# Substitutions in a nanobody against the replication protein A 14 kDa subunit

Target, the molluscan replication protein A 14 kDa subunit: MDNFARPRINGAMLSSYQGRNVCLLGVAKYVDNSGKFFTIHTSDGQDVKVEMQEPLNEYVAGLTEVHGTVNKNSIVCENYIVFSDEASGTFNMELYNQAVELQTKLPNHYITGVTQE

Starting nanobody: QVQLQESGGGLVQAGGSLRLSCAASGRSVRSYNIGWFRQAPGKEREFVATVNTLIGETVYADFVKGRFTLSRDNAKNMVYLQMNSLKPEDTAVYYCGAIRISNLSTSAEDVLYWGQGTQVTVSS

This is the structural model for those sequences.
Amino acid sequence: MDNFARPRINGAMLSSYQGRNVCLLGVAKYVDNSGKFFTIHTSDGQDVKVEMQEPLNEYVAGLTEVHGTVNKNSIVCENYIVFSDEASGTFNMELYNQAVELQTKLPNHYITGVTQE
Amino acid sequence: QVQLQESGGGLVQAGGSLRLSCAASGRSVRSYNIGWFRQAPGKEREFVATVNTLIGETVYADFVKGRFTLSRDNAKNMVYLQMNSLKPEDTAVYYCGAIRISNLSTSAEDVLYWGQGTQVTVSS
């Protein structure tokens, strides 16, 4: 079962995932004036730099999922998804973070039935 | 399309306390952060306190200095402002305001929906 092609991590896990392609979900809260990076506030409350491979030509704010490669204390962004305000309003960051942390403690005990809804 | 209604204002002596309530209703209430603002006579509306729901952080204006505490009851769509150690300078109309959940602003200019306001008067 290949269910970890892009593991979900939080800010504290960056050092353990150096050079790996990951999914980092958080709240985008700052975009550099040149569009070269933005800051994401992770599910465990850390501010992580998201480095853009091409400068942003739009403002990025709110609940955002980043797919990219860990480089020290930042992510080199391959793509990102900005959630609508409506979708964001039903999101539970604390529960999400608990799920991310549980996954690292129980790597071989994924609960398959949770996603069949 | 959010409706906001404040309550709990009144007259209080300096050093006293009041608890303000903001009831939020309507479609898409969860798409907004609900915060508190105030307007003294002859002045512009100024930020008091809000919670950034996605980050889970409460933000207070500098003049609050620990005297006010914001809390909420998500099941009831209520936001509260406990105001302690009130001063005559806190006399104002207090408004709750709704800003998009994705917008971390504390500016009154970013408020999309306002309540009608509740008067707080602090006598010396």
């Amino acid at each position: 079962m290949d269910n970890f092609a892009r593991p979900r991590i939080n800010g504290a896990m960056l050092s353990s995932y150096q050079g790996r392609n990951v999914c980092l979900l958080g709240v985008a809260k700052y975009v550099d004036n040149s569009g070269k990076f933005f800051t994401i506030h992770t599910s465990d409350g850390q501010d992580v730099k998201v480095e853009m491979q091409e400068p942003l030509n739009e403002y990025v704010a709110g609940l955002t999922e980043v797919h990219g490669t860990v480089n020290k204390n930042s992510i080199v962004c391959e793509n990102y998804i900005v959630f609508s305000d409506e979708a964001s309003g039903t999101f539970n960051m604390e529960l999400y973070n608990q799920a991310v942390e549980l996954q690292t403690k129980l790597p071989n005990h994924y609960i398959t039935g949770v996603t069949q809804e | 399309q959010v409706q906001l209604q404040e309550s709990g204002g009144g007259l209080v002596q300096a050093g006293g306390s009041l608890r303000l309530s903001c009831a939020a209703s309507g479609r898409s209430v969860r798409s907004y952060n609900i915060g508190w603002f105030r307007q003294a006579p002859g002045k512009e509306r100024e930020f008091v306190a809000t919670v950034n729901t996605l980050i889970g952080e409460t933000v207070y204006a500098d003049f609050v200095k620990g005297r006010f505490t914001l809390s909420r009851d998500n099941a009831k769509n209520m936001v509260y402002l406990q105001m302690n150690s009130l001063k005559p300078e806190d006399t104002a109309v207090y408004y709750c305001g709704a800003i998009r959940i994705s917008n971390l602003s504390t500016s009154a200019e970013d408020v999309l929906y306002w309540g009608q306001g509740t008067q707080v008067t602090v006598s010396s």

The site comprised target strand residues, including Val27, Lys29, His41 and Leu63, a nearby loop, and a helix bearing Asp85, Ser88 and Gly89. Among the binder's recognition loops, CDR1 set Arg30 against Gly89 and Ser31 against Asp85. CDR2 placed Leu54 on Val27, Leu63 and Ser88, and Ile55 on Val27 and His41. CDR3 gathered Arg100, Ile101 and Ser102 around Asp85 and rested Leu104 on Lys29.

All structures and outcomes here were computed, and none was measured. Numbering is sequential along each chain and follows no antibody scheme. Substitutions always refer to the binder.

## Step 1: Ile101Gln

Ile101Gln sent predicted affinity far down. Isoleucine had lain against target Asp85 and Ser88, whereas the variant could not be placed reliably. A polar amide may have been a poor replacement for that branched hydrocarbon surface.

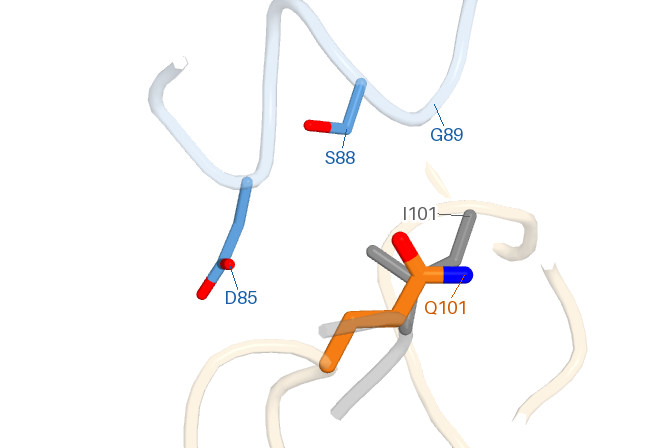
Ile101Gln, with the old side chain gray, the new one orange, and target Asp85, Ser88 and Gly89 blue. Each close-up shows one of several predicted models, with close polar atoms joined by dashes; a bond that most other predictions lack is treated as absent in the text.

## Step 2: Ile55Gln

What Ile55Gln did to predicted binding, relative to the starting design, was reduce it greatly. Isoleucine had touched target Val27 and His41, and glutamine yielded no dependable pose. The valine probably favored a nonpolar neighbor.

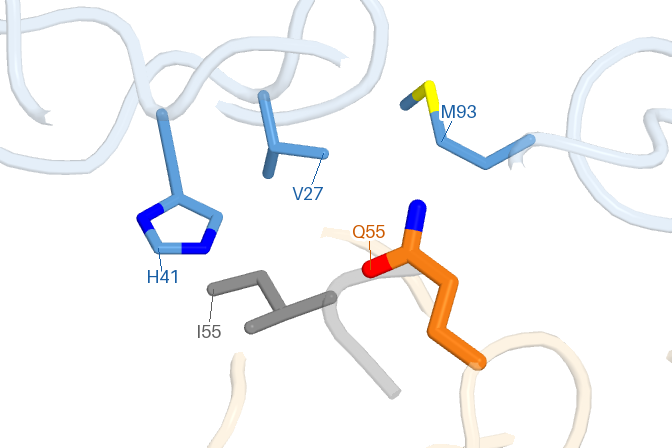
Ile55Gln, overlaid on the earlier pose, with target Val27, His41 and Met93.

## Step 3: Ile55Leu and Gly56Asn

With Ile55Leu and Gly56Asn, the modelled interaction gained strength over the starting design. Leucine kept the contacts with target Val27 and His41, while neither residue at binder position 56 touched the target consistently. Binder Leu54 also reached target Gly62.

The loop may have settled more snugly, but neither substitution could be credited alone. Both were carried forward in the best design so far.

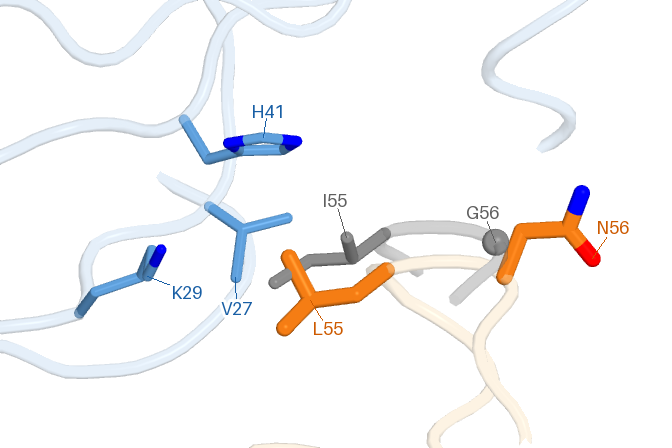
Ile55Leu and Gly56Asn with target Val27, Lys29 and His41.

## Step 4: Leu54Gln and Ser102Lys

When Leu54Gln and Ser102Lys were made, predicted binding dropped steeply. Leu54 had nestled against target Val27, Gly62 and Ser88, and Ser102 had hydrogen-bonded to target Asp85. No trustworthy pose emerged. Lysine can pair with aspartate, but its length, the polar residue at 54, or both may have outweighed that attraction.

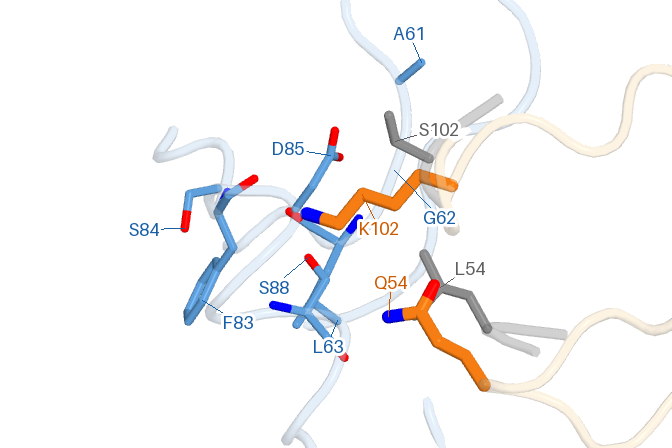
Leu54Gln and Ser102Lys, overlaid on the earlier pose, with target Gly62, Leu63, Asp85 and Ser88.

## Step 5: Arg100Ser and Ser102Arg

With Arg100Ser and Ser102Arg, engagement with the target was predicted to fade sharply. In the best design so far, Arg100 formed a salt bridge with target Asp85, the hydrogen-bond partner of binder Ser102. The variant's placement was uncertain. Moving the arginine preserved net charge, so the geometry around Asp85 probably mattered.

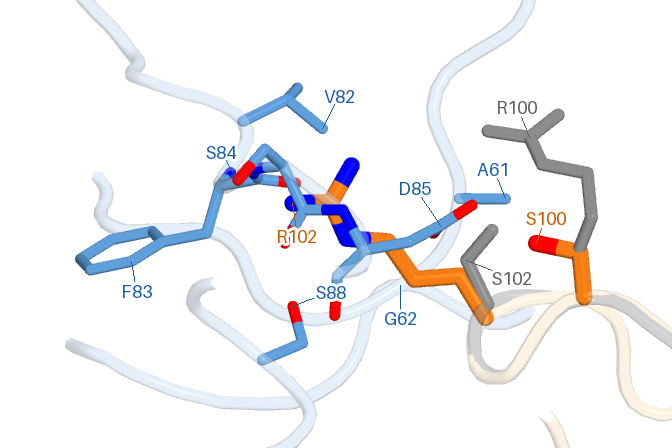
Arg100Ser and Ser102Arg, overlaid on the earlier pose, with target Gly62, Phe83, Ser84 and Asp85.

## Step 6: Leu54Gln and Ser102Ile

Leu54Gln with Ser102Ile put computed affinity far below that of the best design so far. Glutamine brought polarity where leucine had met target Val27, Gly62 and Ser88, and isoleucine had no hydroxyl for target Asp85. No reliable complex was found, and either change could have been responsible.

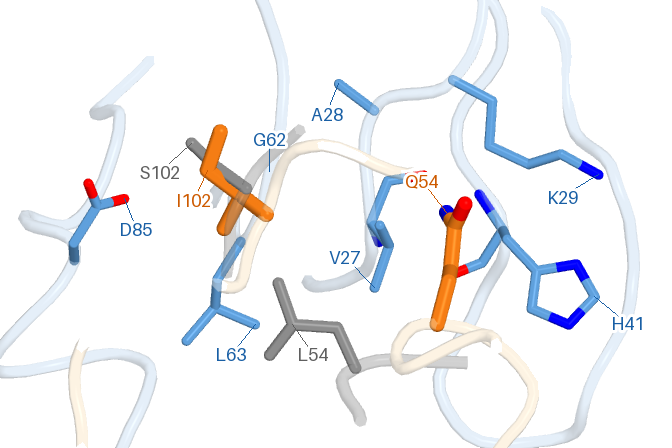
Leu54Gln and Ser102Ile, overlaid on the earlier pose, with target Val27, Gly62, Leu63 and Asp85.

## Step 7: Ser31Tyr and Leu55Arg

The effect of Ser31Tyr and Leu55Arg on predicted binding was a large reduction. Ser31 had touched target Asp85 and hydrogen-bonded to the Glu86 backbone, while Leu55 had covered target Val27 and His41.

The nanobody now sat differently. Tyr31 hydrogen-bonded to the backbone of target Ser43 and lay against Met93 and Glu94, and Arg55 hydrogen-bonded to target Tyr59. Bulk at 31 or charge at 55 may have disfavored the original arrangement, and the new contacts apparently did not compensate.

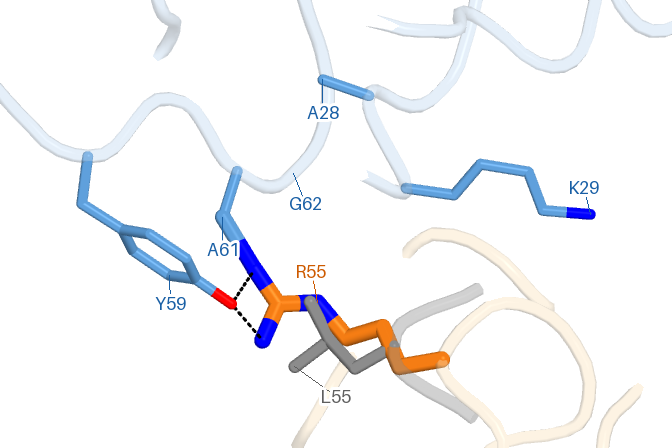
Leu55Arg, with the old binder overlaid on the variant's pose, near target Lys29, Tyr59 and Ala61.

## Step 8: Leu54Thr and Ser102Asn

The modelled interaction of the Leu54Thr and Ser102Asn variant lost much of its strength against the best design so far. Its pose was unresolved. Threonine offered less nonpolar surface for target Val27, Gly62 and Ser88, and asparagine, though able to donate hydrogen bonds, may not have matched serine's fit to target Asp85.

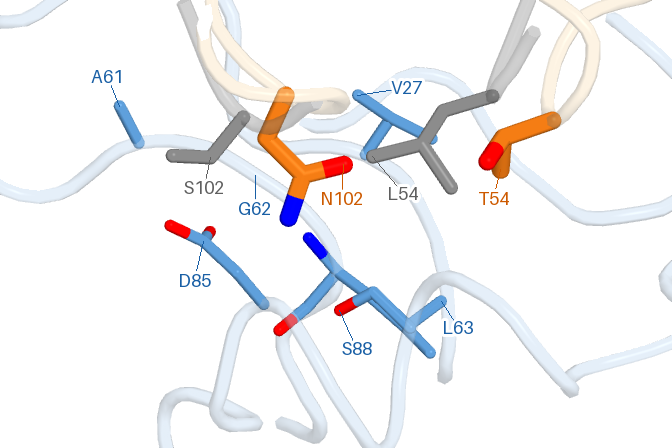
Leu54Thr and Ser102Asn, overlaid on the earlier pose, with target Val27, Gly62, Asp85 and Ser88.

## Step 9: Ser102Asp

Making Ser102Asp alone drove predicted binding far down. A hydroxyl bonded to target Asp85 became a carboxylate, and no credible pose remained. Charge repulsion was a plausible cause. Every replacement tried at 102 was also larger than serine, although only this one was tested by itself.

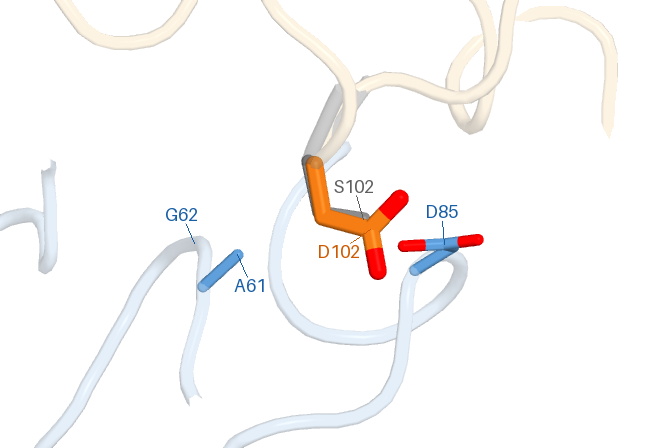
Ser102Asp, overlaid on the earlier pose, with target Ala61, Gly62 and Asp85.

## Step 10: Arg100His

The Arg100His variant's engagement was expected to weaken greatly. Arginine had both lain against target Asp85 and formed a salt bridge with it, while the variant could not be positioned with confidence. Histidine, shorter and mostly uncharged at neutral pH, probably could not sustain that pairing.

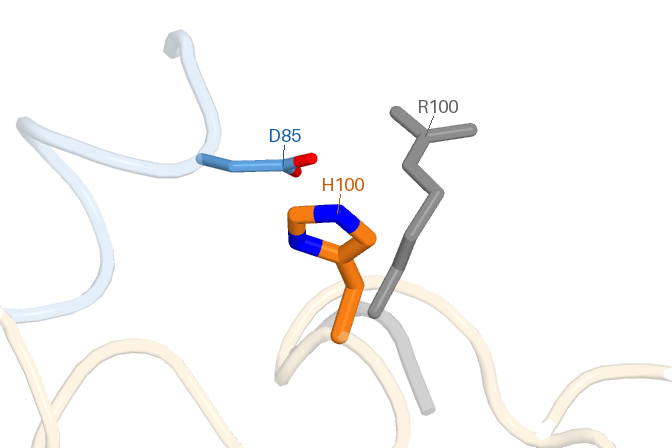
Arg100His with target Asp85.

## Step 11: Leu104Phe

Leu104Phe sent predicted affinity up. Leucine had touched target Lys29, and phenylalanine kept that contact while extending to Val27. Its broad ring probably covered the valine and the hydrocarbon part of the lysine more fully. Binder Arg100 lost its packing against target Asp85 but kept the salt bridge. Leu104Phe joined Ile55Leu and Gly56Asn in the best design so far.

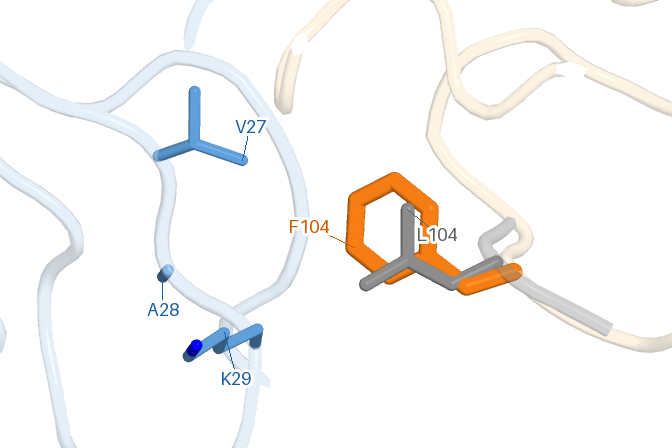
Leu104Phe with target Val27, Ala28 and Lys29.

## Step 12: Arg30Tyr and Arg100Tyr

What Arg30Tyr and Arg100Tyr did to computed binding, relative to the best design so far, was reduce it. Tyr30 retained the contact with target Gly89 and added Thr90. Tyr100 leaned on target Asp85 without a salt bridge, and binder Ser102 gained a backbone hydrogen bond to that aspartate. Losing the charge pair may have outweighed these additions, though the substitutions were not separated.

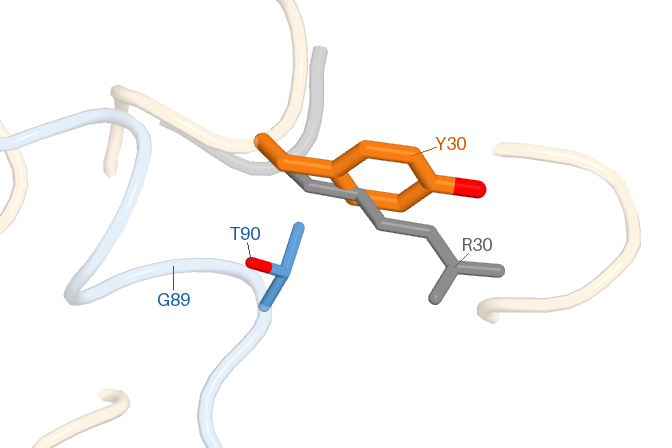
Arg30Tyr with target Gly89 and Thr90.

## Step 13: Ser31Leu and Asn103Gly

With Ser31Leu and Asn103Gly, the predicted interaction became far weaker. Ser31 had rested against target Asp85, whereas Asn103 had no persistent target contact. The variant lacked a convincing pose. Leucine may have crowded the aspartate, or glycine may have loosened CDR3, but the contacts did not settle the question.

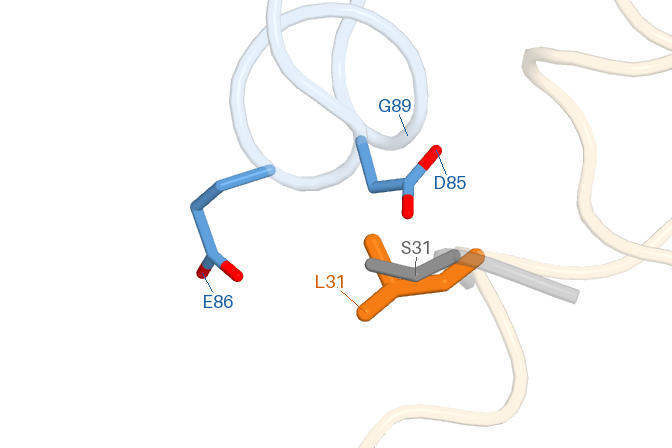
Ser31Leu with target Asp85, Glu86 and Gly89.

## Step 14: Leu54Trp and Leu55Phe

When Leu54Trp and Leu55Phe were introduced, modelled binding fell sharply. Trp54 kept target Val27 and Ser88, exchanged Gly62 for Leu63, Phe91 and Met93, and hydrogen-bonded to the Phe91 backbone. Leu55 had by now touched target Lys29 as well as Val27 and His41, and Phe55 traded Lys29 for Met93.

The pose shifted. Binder Glu57 gained a hydrogen bond to target His41, and binder Arg100 and Ser102 gained packing against target Asp85 and Gly62, respectively. However, binder Arg30 left target Gly89, and binder Ser31 and Ile101 left Asp85. The larger rings seemingly won local contacts at the expense of the fit along the helix.

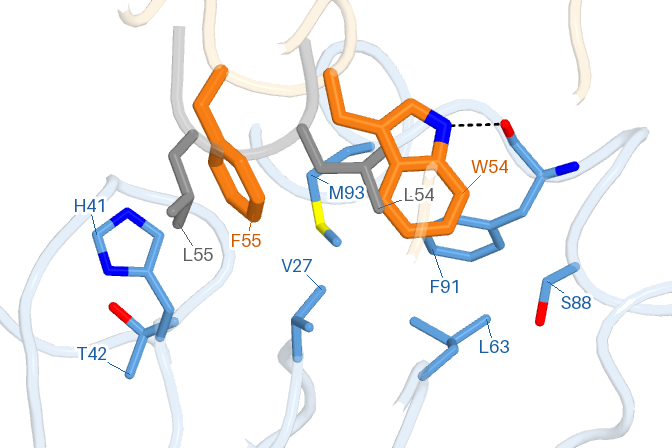
Leu54Trp and Leu55Phe, with the old binder overlaid on the variant's pose, near target Val27, His41, Phe91 and Met93.

## Step 15: Arg100Lys and Phe104His

With Arg100Lys and Phe104His, engagement was predicted to fade steeply. Lys100 touched target Asp85 but, despite its charge, did not reproduce arginine's salt bridge. His104 only grazed target Val27, Ala28 and Lys29, where phenylalanine had lain against Val27 and Lys29. Either loss could have outweighed a new backbone hydrogen bond from binder Ser102 to Asp85.

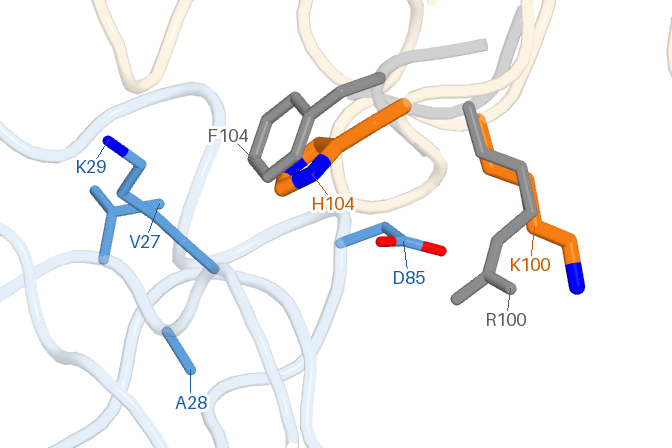
Arg100Lys and Phe104His with target Val27, Ala28, Lys29 and Asp85.

## The resulting design and the target's preferences

The best design overall carried Ile55Leu, Gly56Asn and Leu104Phe. It was predicted to bind better than the starting nanobody, with moderate confidence in the modelled interface.

Final nanobody: QVQLQESGGGLVQAGGSLRLSCAASGRSVRSYNIGWFRQAPGKEREFVATVNTLLNETVYADFVKGRFTLSRDNAKNMVYLQMNSLKPEDTAVYYCGAIRISNFSTSAEDVLYWGQGTQVTVSS

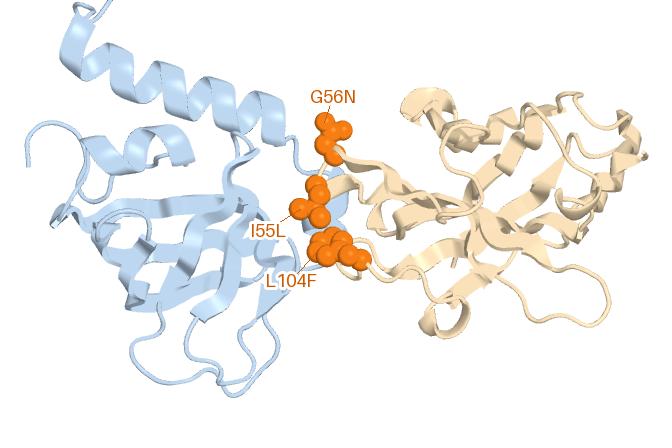
The final complex, with the target pale blue, the binder pale orange, and side chains differing from the start as orange spheres.

Around target Val27, the predictions favored nonpolar side chains of suitable size: leucines at binder positions 54 and 55, and phenylalanine at 104. Asn56 accompanied Leu55, but its own contribution remained unknown.

Around target Asp85, they favored binder Arg100 for the salt bridge, Ile101 for packing and the small Ser102 for its hydrogen bond, with Ser31 and Arg30 retained along the target helix.

Single substitutions argued against glutamine at 55 or 101, histidine at 100 and aspartate at 102. Paired substitutions argued less directly against polar residues at 54, large rings at both 54 and 55, bulk at 31 or 102, other replacements for Arg100, and histidine at 104.